# Designing an antibody against an Actinoplanes anti-sigma factor

The target is an anti-sigma regulatory factor (Ser/Thr protein kinase) from Actinoplanes: MKPPRSAPPPAHAVELRRWSLTSGDDLHAMRSELTGELSDRRLGDGELGERMTLAATELASNALRHGLPPVQVQLLRTPEDLIIAVSDGDVTGVPQSDGDGGLVAGGRGLLIVGAVADDLCWHADGTVKYVWASFLG

The starting Fv, with its heavy chain (HC) and light chain (LC) each numbered sequentially: VH: QVQLLESGAVLARPGTSVKISCKASGFTITDYAMHWVKQRPGQGLEWIGGNNLKYGTTMYDPKFQGRVTITADTSTSTVFMELSSLRSEDTAVYYCARQSLLDLDYWGQGTLVTVSS VL: DIQMTQSPSSLSASVGDRVTITCKASQDVEFYLSWYQQKPEKAPKSLIYYADLLEDGVPSRFSGSGSGTDYTLTISSLQPEDFATYYCLQDDSTPWTFGGGTKVEIK

Computed backbone of the complex, before any changes:
């Protein structure tokens, strides 16, 4: 498995919404609220919303399980696409998938995101690591 | 249209082996993990194992490890399950199923295997 | 192995009733839970995947919810064609394990 390519989130992206996560309960609330946010803003159809929800959940779950606080999820927008960006404090870890090709869940989260997103990237600055997925819409 | 067509019902004696086929159409079998599921008469569903040809991965429930072999022939788009050392509790319907990213989205019609002396 | 405890094992309900079926996993399955409907003498049919995403062609009266170890399938208004046996499946870890099933009978 290859890691996502390295690129910072677009500097011109506009933040539409942000969630700060500390637990699985926060993750569950974020899933529901993201669906509502997309619907309320008339962004994307049902299939796009499902792909984005799936990606956000996998990235956030990975950050909660394997990253360092603070864990944040952002819904971002550019003229070209929508972006789910998940950040955590583990600036030294390179995102990797180490699953068994879809038969065992542990480590297949990035494979899942790569299957539903149009692009998947990561970037670390001195204090924060982002893993982010873009969706053309 | 996606279709999984299983081989016909089998009557077998204890101690013998059976090999069930599952012919796929409407998709490329190397693109999806393929699974086998057992259902005894009047009972629930039980996962036997799965195979992902793209990654060369095969996994079995330990309860069947050593008696079950899952294989494929890409030239005929067919997946096989062989179960050896048959016993009476192996009497069941055996389904093949295709794994989508997150579920088993298409199923074969099931193959009844009856083990009797 | 992850045990999936599905309840109730059977229920009787009237057309129009709200039906709730639960699956409890012995450990967190990370939303890797799907729901299947099986009618007598037929193969199972996928209804819900990833805990709460509706499979194509499935009526909107079906919904899924839950997280961690606790997951729920809801039928908001039971129809005559909904009486069947329902199964959850976790695919978080091998061996993949089904719930024991819930038989829904029309009263």
């Amino acid at each position: 498995m290859k890691p996502p390519r390295s690129a910072p989130p677009p500097a011109h992206a506009v933040e539409l919404r942000r969630w700060s996560l500390t637990s699985g309960d926060d993750l569950h609330a974020m899933r529901s609220e993201l669906t509502g946010e997309l619907s309320d803003r008339r962004l994307g159809d049902g299939e796009l919303g499902e792909r984005m929800t799936l990606a956000a959940t996998e990235l956030a779950s990975n950050a909660l399980r394997h990253g360092l606080p603070p864990v944040q999820v952002q819904l971002l927008r550019t003229p070209e696409d929508l972006i789910i960006a998940v950040s955590d404090g583990d600036v030294t870890g390179v995102p990797q998938s180490d699953g068994d090709g879809g038969l065992v869940a542990g480590g297949r989260g990035l494979l899942i995101v790569g299957a539903v997103a149009d692009d998947l990237c990561w970037h670390a600055d001195g204090t924060v690591k982002y893993v982010w997925a873009s969706f053309l819409g | 249209q996606v279709q999984l067509l299983e081989s016909g019902a089998v009557l077998a004696r204890p101690g013998t082996s059976v090999k069930i086929s599952c012919k796929a159409s409407g998709f490329t079998i190397t693109d999806y993990a393929m699974h086998w599921v057992k259902q005894r008469p009047g009972q629930g569903l039980e996962w036997i194992g799965g195979n992902n040809l793209k990654y060369g991965t095969t996994m079995y429930d330990p309860k069947f490890q050593g008696r079950v072999t899952i294989t494929a022939d890409t030239s005929t788009s067919t997946v096989f399950m062989e179960l050896s050392s048959l016993r009476s509790e192996d009497t069941a319907v055996y389904y093949c199923a295709r794994q989508s990213l997150l579920d088993l989205d298409y199923w074969g019609q099931g193959t009844l295997v009856t083990v009797s002396s | 192995d992850i045990q999936m405890t599905q309840s109730p094992s059977s229920l009787s309900a009237s057309v129009g009733d709200r039906v709730t079926i639960t699956c409890k996993a012995s450990q967190d399955v990370e939303f890797y839970l799907s729901w299947y409907q099986q009618k007598p003498e037929k193969a199972p049919k996928s209804l819900i995947y990833y805990a709460d995403l509706l499979e194509d062609g499935v009526p909107s009266r079906f919904s899924g919810s839950g997280s961690g170890t606790d997951y729920t399938l809801t039928i908001s208004s039971l129809q005559p064609e909904d009486f069947a046996t329902y199964y959850c499946l976790q695919d978080d870890s091998t061996p993949w394990t089904f719930g024991g099933g819930t038989k829904v009978e029309i009263k």

All structures and outcomes here are computed predictions, not measurements, and real binding may differ.

## The light-chain loops

Q: What do LC D52->T in CDR-L2 and LC D91->E in CDR-L3 do together?

A: The modelled interface is about as good as before, so the starting design remains the baseline. LC D52's salt bridge with target R31 becomes a hydrogen bond. At LC 91, glutamate keeps the backbone hydrogen bond to target R108 but loses the salt bridge. The remaining polar contacts may be enough to compensate.

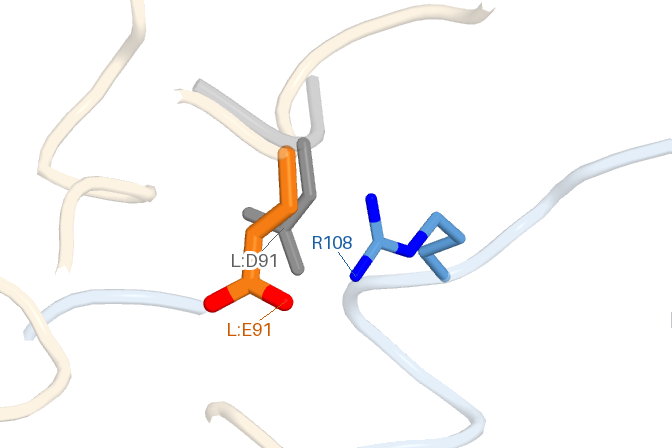
LC D91->E beside target R108, with the old side chain gray, the new one orange and target residues blue. Here and below, any dashes link polar atoms that lie close in one sampled model; some don't hold up in repeat predictions, and the text doesn't count them.

Q: What happens when LC E30->G removes a side chain from CDR-L1?

A: The mutant is predicted to bind better and becomes the baseline. LC E30 made a hydrogen bond to target S61 and a salt bridge with target R65, whereas glycine hardly reaches either. LC D92 now pairs with that arginine, and HC L102 gains packing on target I112, although HC L101 and LC Y50 lose some contacts. Glycine's flexibility may let the loops settle more comfortably.

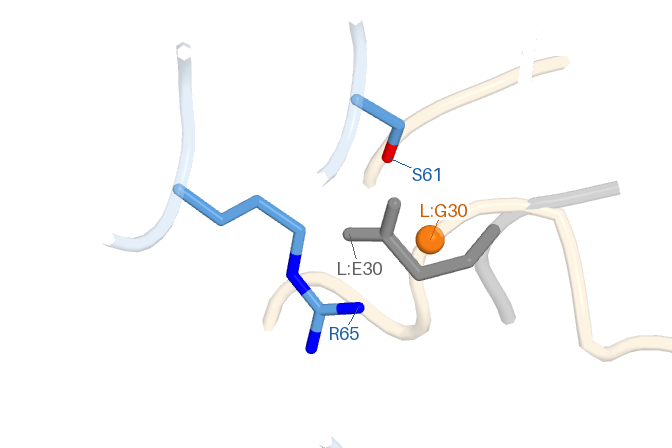
LC E30->G with target S61 and R65.

Q: How does a larger hydrophobic residue fare in CDR-L2, with LC L53->F?

A: Predicted binding is essentially unchanged, and the baseline keeps its leucine. That leucine has no consistent target contact, while phenylalanine lies against the helical target residues E50 and L54. HC L101 also regains contact with target A115. The ring fits, but extra contact alone does not guarantee a gain.

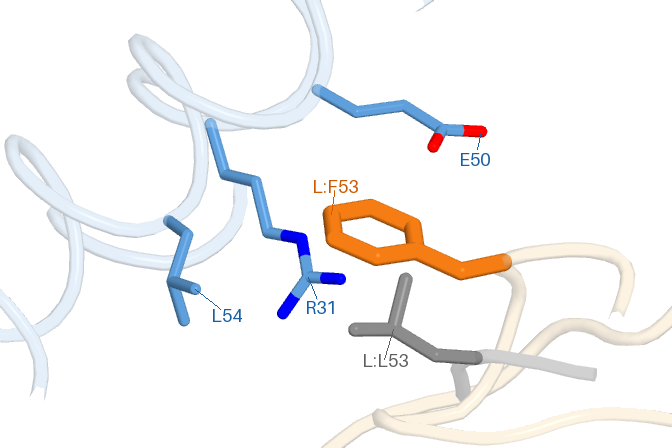
LC L53->F with target R31, E50 and L54.

Q: What follows from LC Y32->V in CDR-L1?

A: The modelled interface deteriorates sharply, and the mutation is dropped. LC Y32 donates a hydrogen bond to target E58 and rests against target R108 and I112, linking two helices. The valine mutant cannot be placed reliably on the target. A short side chain with no hydroxyl probably cannot do either job.

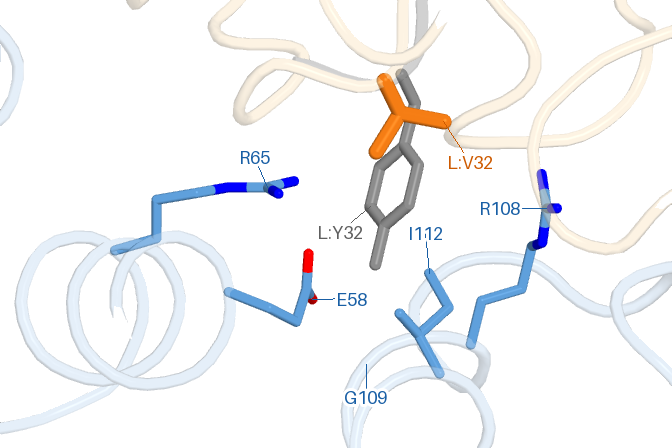
LC Y32->V with target E58, R108, I112 and their neighbours.

## CDR-H2 and the two CDR3 loops

Q: How does the complex respond to HC N52->V in CDR-H2?

A: This mutant is expected to be a much weaker binder, so the baseline stands. HC N52 lies against L103 in a glycine-rich target loop, and with valine the binding pose becomes uncertain. Such a loop exposes backbone groups, which may suit a small polar side chain better than a branched, nonpolar one.

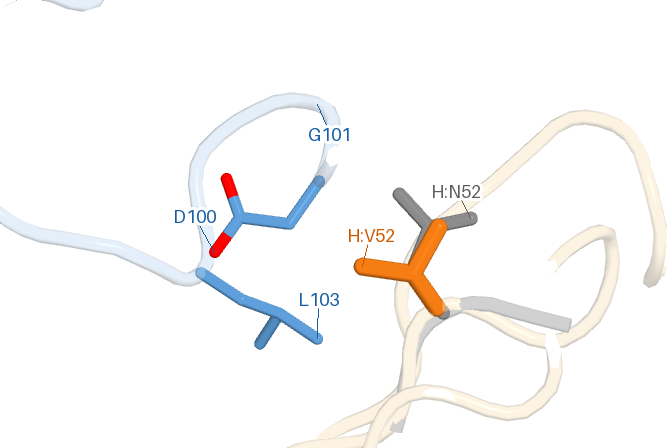
HC N52->V, laid onto the baseline's pose, with target D100, G101 and L103.

Q: What if LC D91->R reverses the charge in CDR-L3?

A: The modelled interaction gets weaker, and aspartate stays. Its salt bridge with target R108 gives way to a backbone hydrogen bond, with two positive side chains now close together. New contacts from HC T57 and LC Y50 do not make up the difference. Since the earlier mutant with glutamate here lost the salt bridge at no evident cost, repulsion or bulk is the likelier problem.

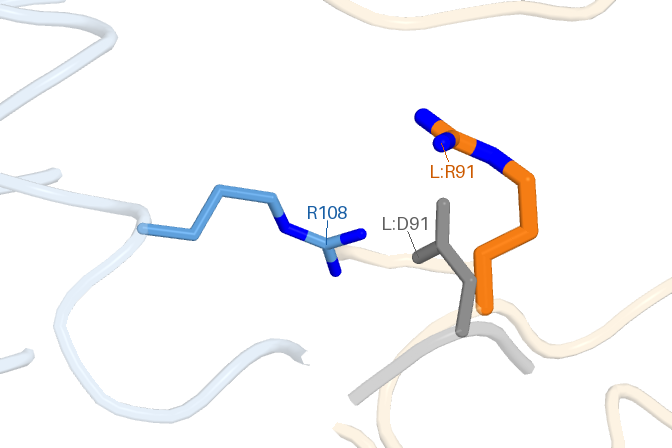
LC D91->R beside target R108.

Q: Does side-chain shape matter in CDR-H3, as in HC L101->I?

A: The mutant is predicted to bind worse and is set aside. HC L101 sits against I112 on a target helix, but the isoleucine version yields no dependable pose. The two residues have the same size and similar hydrophobicity, so branching nearer the backbone may disturb the fit or the loop's shape.

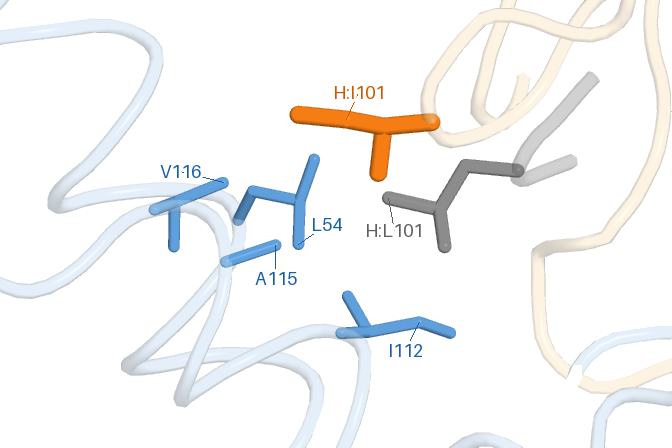
HC L101->I with target L54, I112, A115 and V116.

Q: What comes of pairing HC G50->R with HC T57->K in CDR-H2?

A: The modelled interface deteriorates, and neither mutation is kept. HC G50 only grazed target L103, whereas arginine forms a salt bridge with target D100. Lysine at HC 57 leans on that same aspartate, as threonine did. The charges are complementary, but the antibody shifts on the target, perhaps to accommodate the added bulk. Neither mutation can be blamed individually.

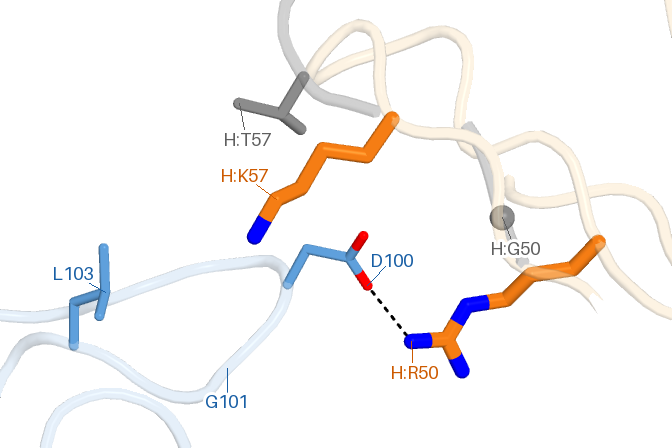
HC G50->R and HC T57->K with target D100, G101 and L103.

## The light chain against the target helices

Q: What happens when LC F31->Y in CDR-L1 is combined with LC L53->F?

A: The modelled interaction gets stronger, and the baseline takes on both mutations. Tyrosine at LC 31 keeps phenylalanine's packing on target R31 and T57, loses contact with target L27, and gains a hydrogen bond to target H28. LC F53 covers target E50, T53 and L54, where leucine made no lasting contact. Elsewhere, LC Y50 recovers its contacts with target R31, while LC D92 loses its salt bridge.

Because LC L53->F alone made little difference, the gain probably involves the tyrosine, either by itself or in cooperation with the second ring.

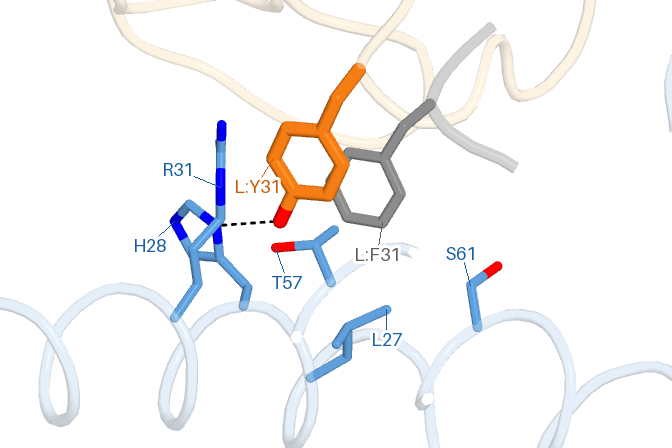
LC F31->Y with target L27, H28, R31, T57 and S61.

Q: What is the effect of a framework mutation, LC Y49->W?

A: The mutant is expected to be a stronger binder and becomes the new baseline. LC Y49 only brushed target E50, while tryptophan packs against target L54. HC L102 loses its own contact with that leucine, and HC L101 loses target A115. The broad indole ring may simply be a better cover for this hydrophobic spot.

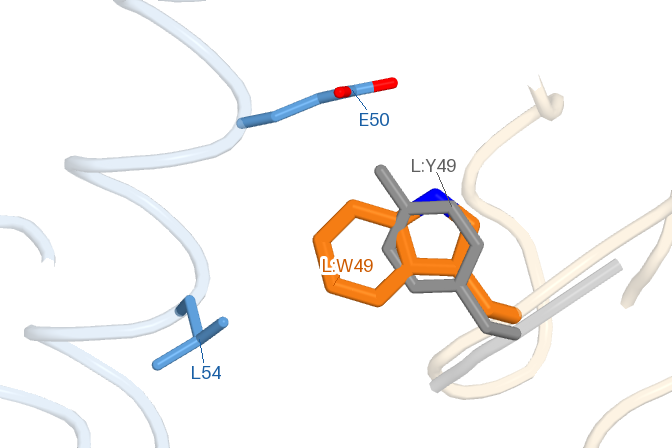
LC Y49->W with target E50 and L54.

## The heavy-chain loops and CDR-L2

Q: What does HC Y55->R do in CDR-H2?

A: The modelled interface neither improves nor deteriorates appreciably, so tyrosine stays. It rests on target D100 and L111, while arginine makes only glancing contact with these and target G101, forming no salt bridge. HC T57 also loses contact with target L103. The ring's packing seems to contribute little.

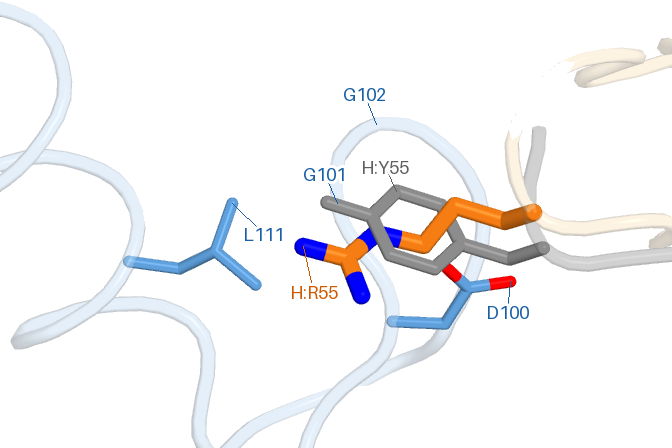
HC Y55->R with target D100, G101, G102 and L111.

Q: How does a polar residue fare in CDR-H3, with HC L102->N?

A: The mutant is predicted to bind far worse and is discarded. HC L102 sits just at the edge of contact with target L54, R108 and I112, and asparagine adds a hydrogen bond to the arginine. These contacts do not explain so large a loss. Leucine may support the loop, or an amide may be costly to bury in these largely hydrophobic surroundings.

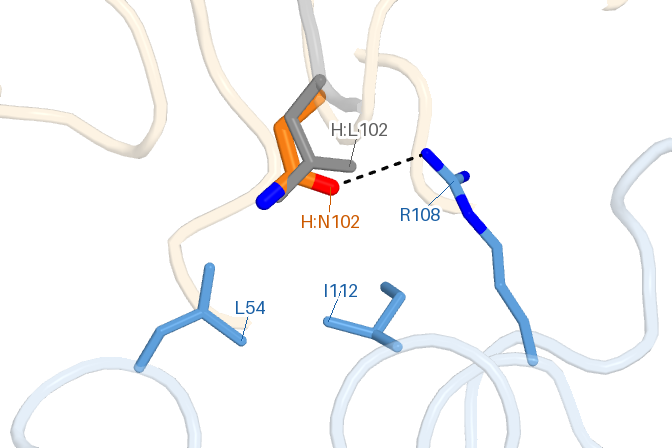
HC L102->N with target L54, R108 and I112.

Q: What about HC N52->D in CDR-H2?

A: The modelled interface improves, and aspartate joins the baseline. Asparagine by now scarcely meets target G101, whereas aspartate forms a hydrogen bond to the backbone of target L103, though HC T57 loses its packing there. A carboxylate is a good acceptor for an exposed backbone NH. Together with the valine mutant, this suggests that the position favors a short, polar side chain.

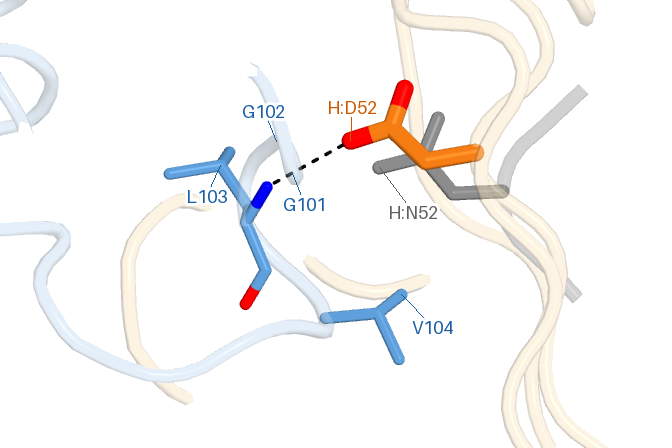
HC N52->D with target G101, G102, L103 and V104.

Q: What results from LC F53->R in CDR-L2?

A: The modelled interaction gets weaker, so phenylalanine is retained. Arginine still touches target E50 and forms a hydrogen bond to its backbone, but gives up the ring's packing on target T53 and L54. It also brings a positive charge near target R31. LC W49 loses contact with target L54, and LC Y50 loses its backbone hydrogen bond to target R31, so repulsion and disturbed packing may both contribute.

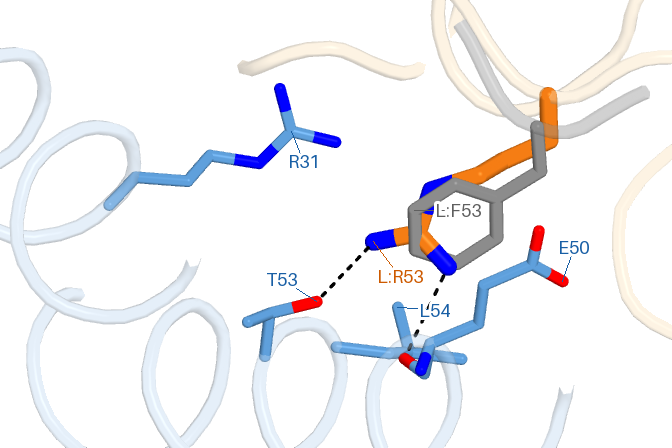
LC F53->R with target R31, E50, T53 and L54.

## The whole interface

The best design carries LC E30->G, LC F31->Y, LC Y49->W, LC L53->F and HC N52->D. It has a confidently modelled interface and is predicted to bind far better than the starting antibody.

Its sequence is: VH: QVQLLESGAVLARPGTSVKISCKASGFTITDYAMHWVKQRPGQGLEWIGGNDLKYGTTMYDPKFQGRVTITADTSTSTVFMELSSLRSEDTAVYYCARQSLLDLDYWGQGTLVTVSS VL: DIQMTQSPSSLSASVGDRVTITCKASQDVGYYLSWYQQKPEKAPKSLIWYADFLEDGVPSRFSGSGSGTDYTLTISSLQPEDFATYYCLQDDSTPWTFGGGTKVEIK

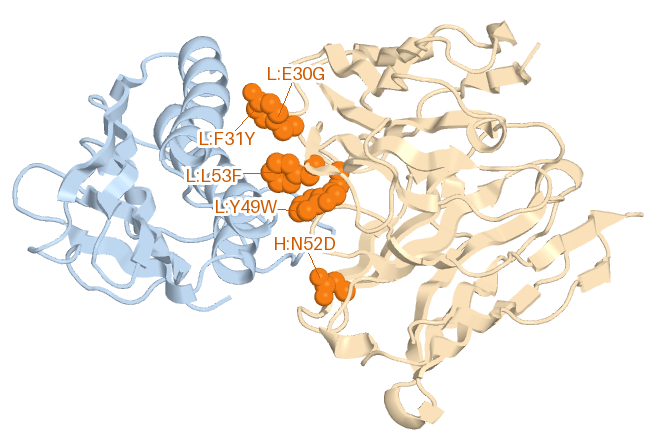
The final complex, with the target pale blue, the antibody pale orange and side chains that differ from the start as orange spheres.

## What this target wants

On the target's helices, the predictions favor aromatic side chains, several of which also make hydrogen bonds. LC Y32 links target E58 and I112, LC Y50 spans target R31, L54, T57 and E58, and LC Y31 reaches target H28. LC W49 and LC F53 gather around target L54. Nearby, leucine is preferred at HC 101 and HC 102.

Along the target's glycine-rich loop, the predictions favor backbone hydrogen bonds, made to target L103 by HC D52 and HC Q99. Acidic LC D52 and LC D91 complement target R31 and R108, although their salt bridges appear replaceable. Glycine is preferred to glutamate at LC 30, and HC 55 tolerates arginine.

The predictions argue against arginine at LC 53 or LC 91, where it meets target arginines, and against long basic residues at HC 50 and HC 57 together. They also disfavor isoleucine at HC 101 and, most strongly, valine at LC 32 or HC 52 and asparagine at HC 102.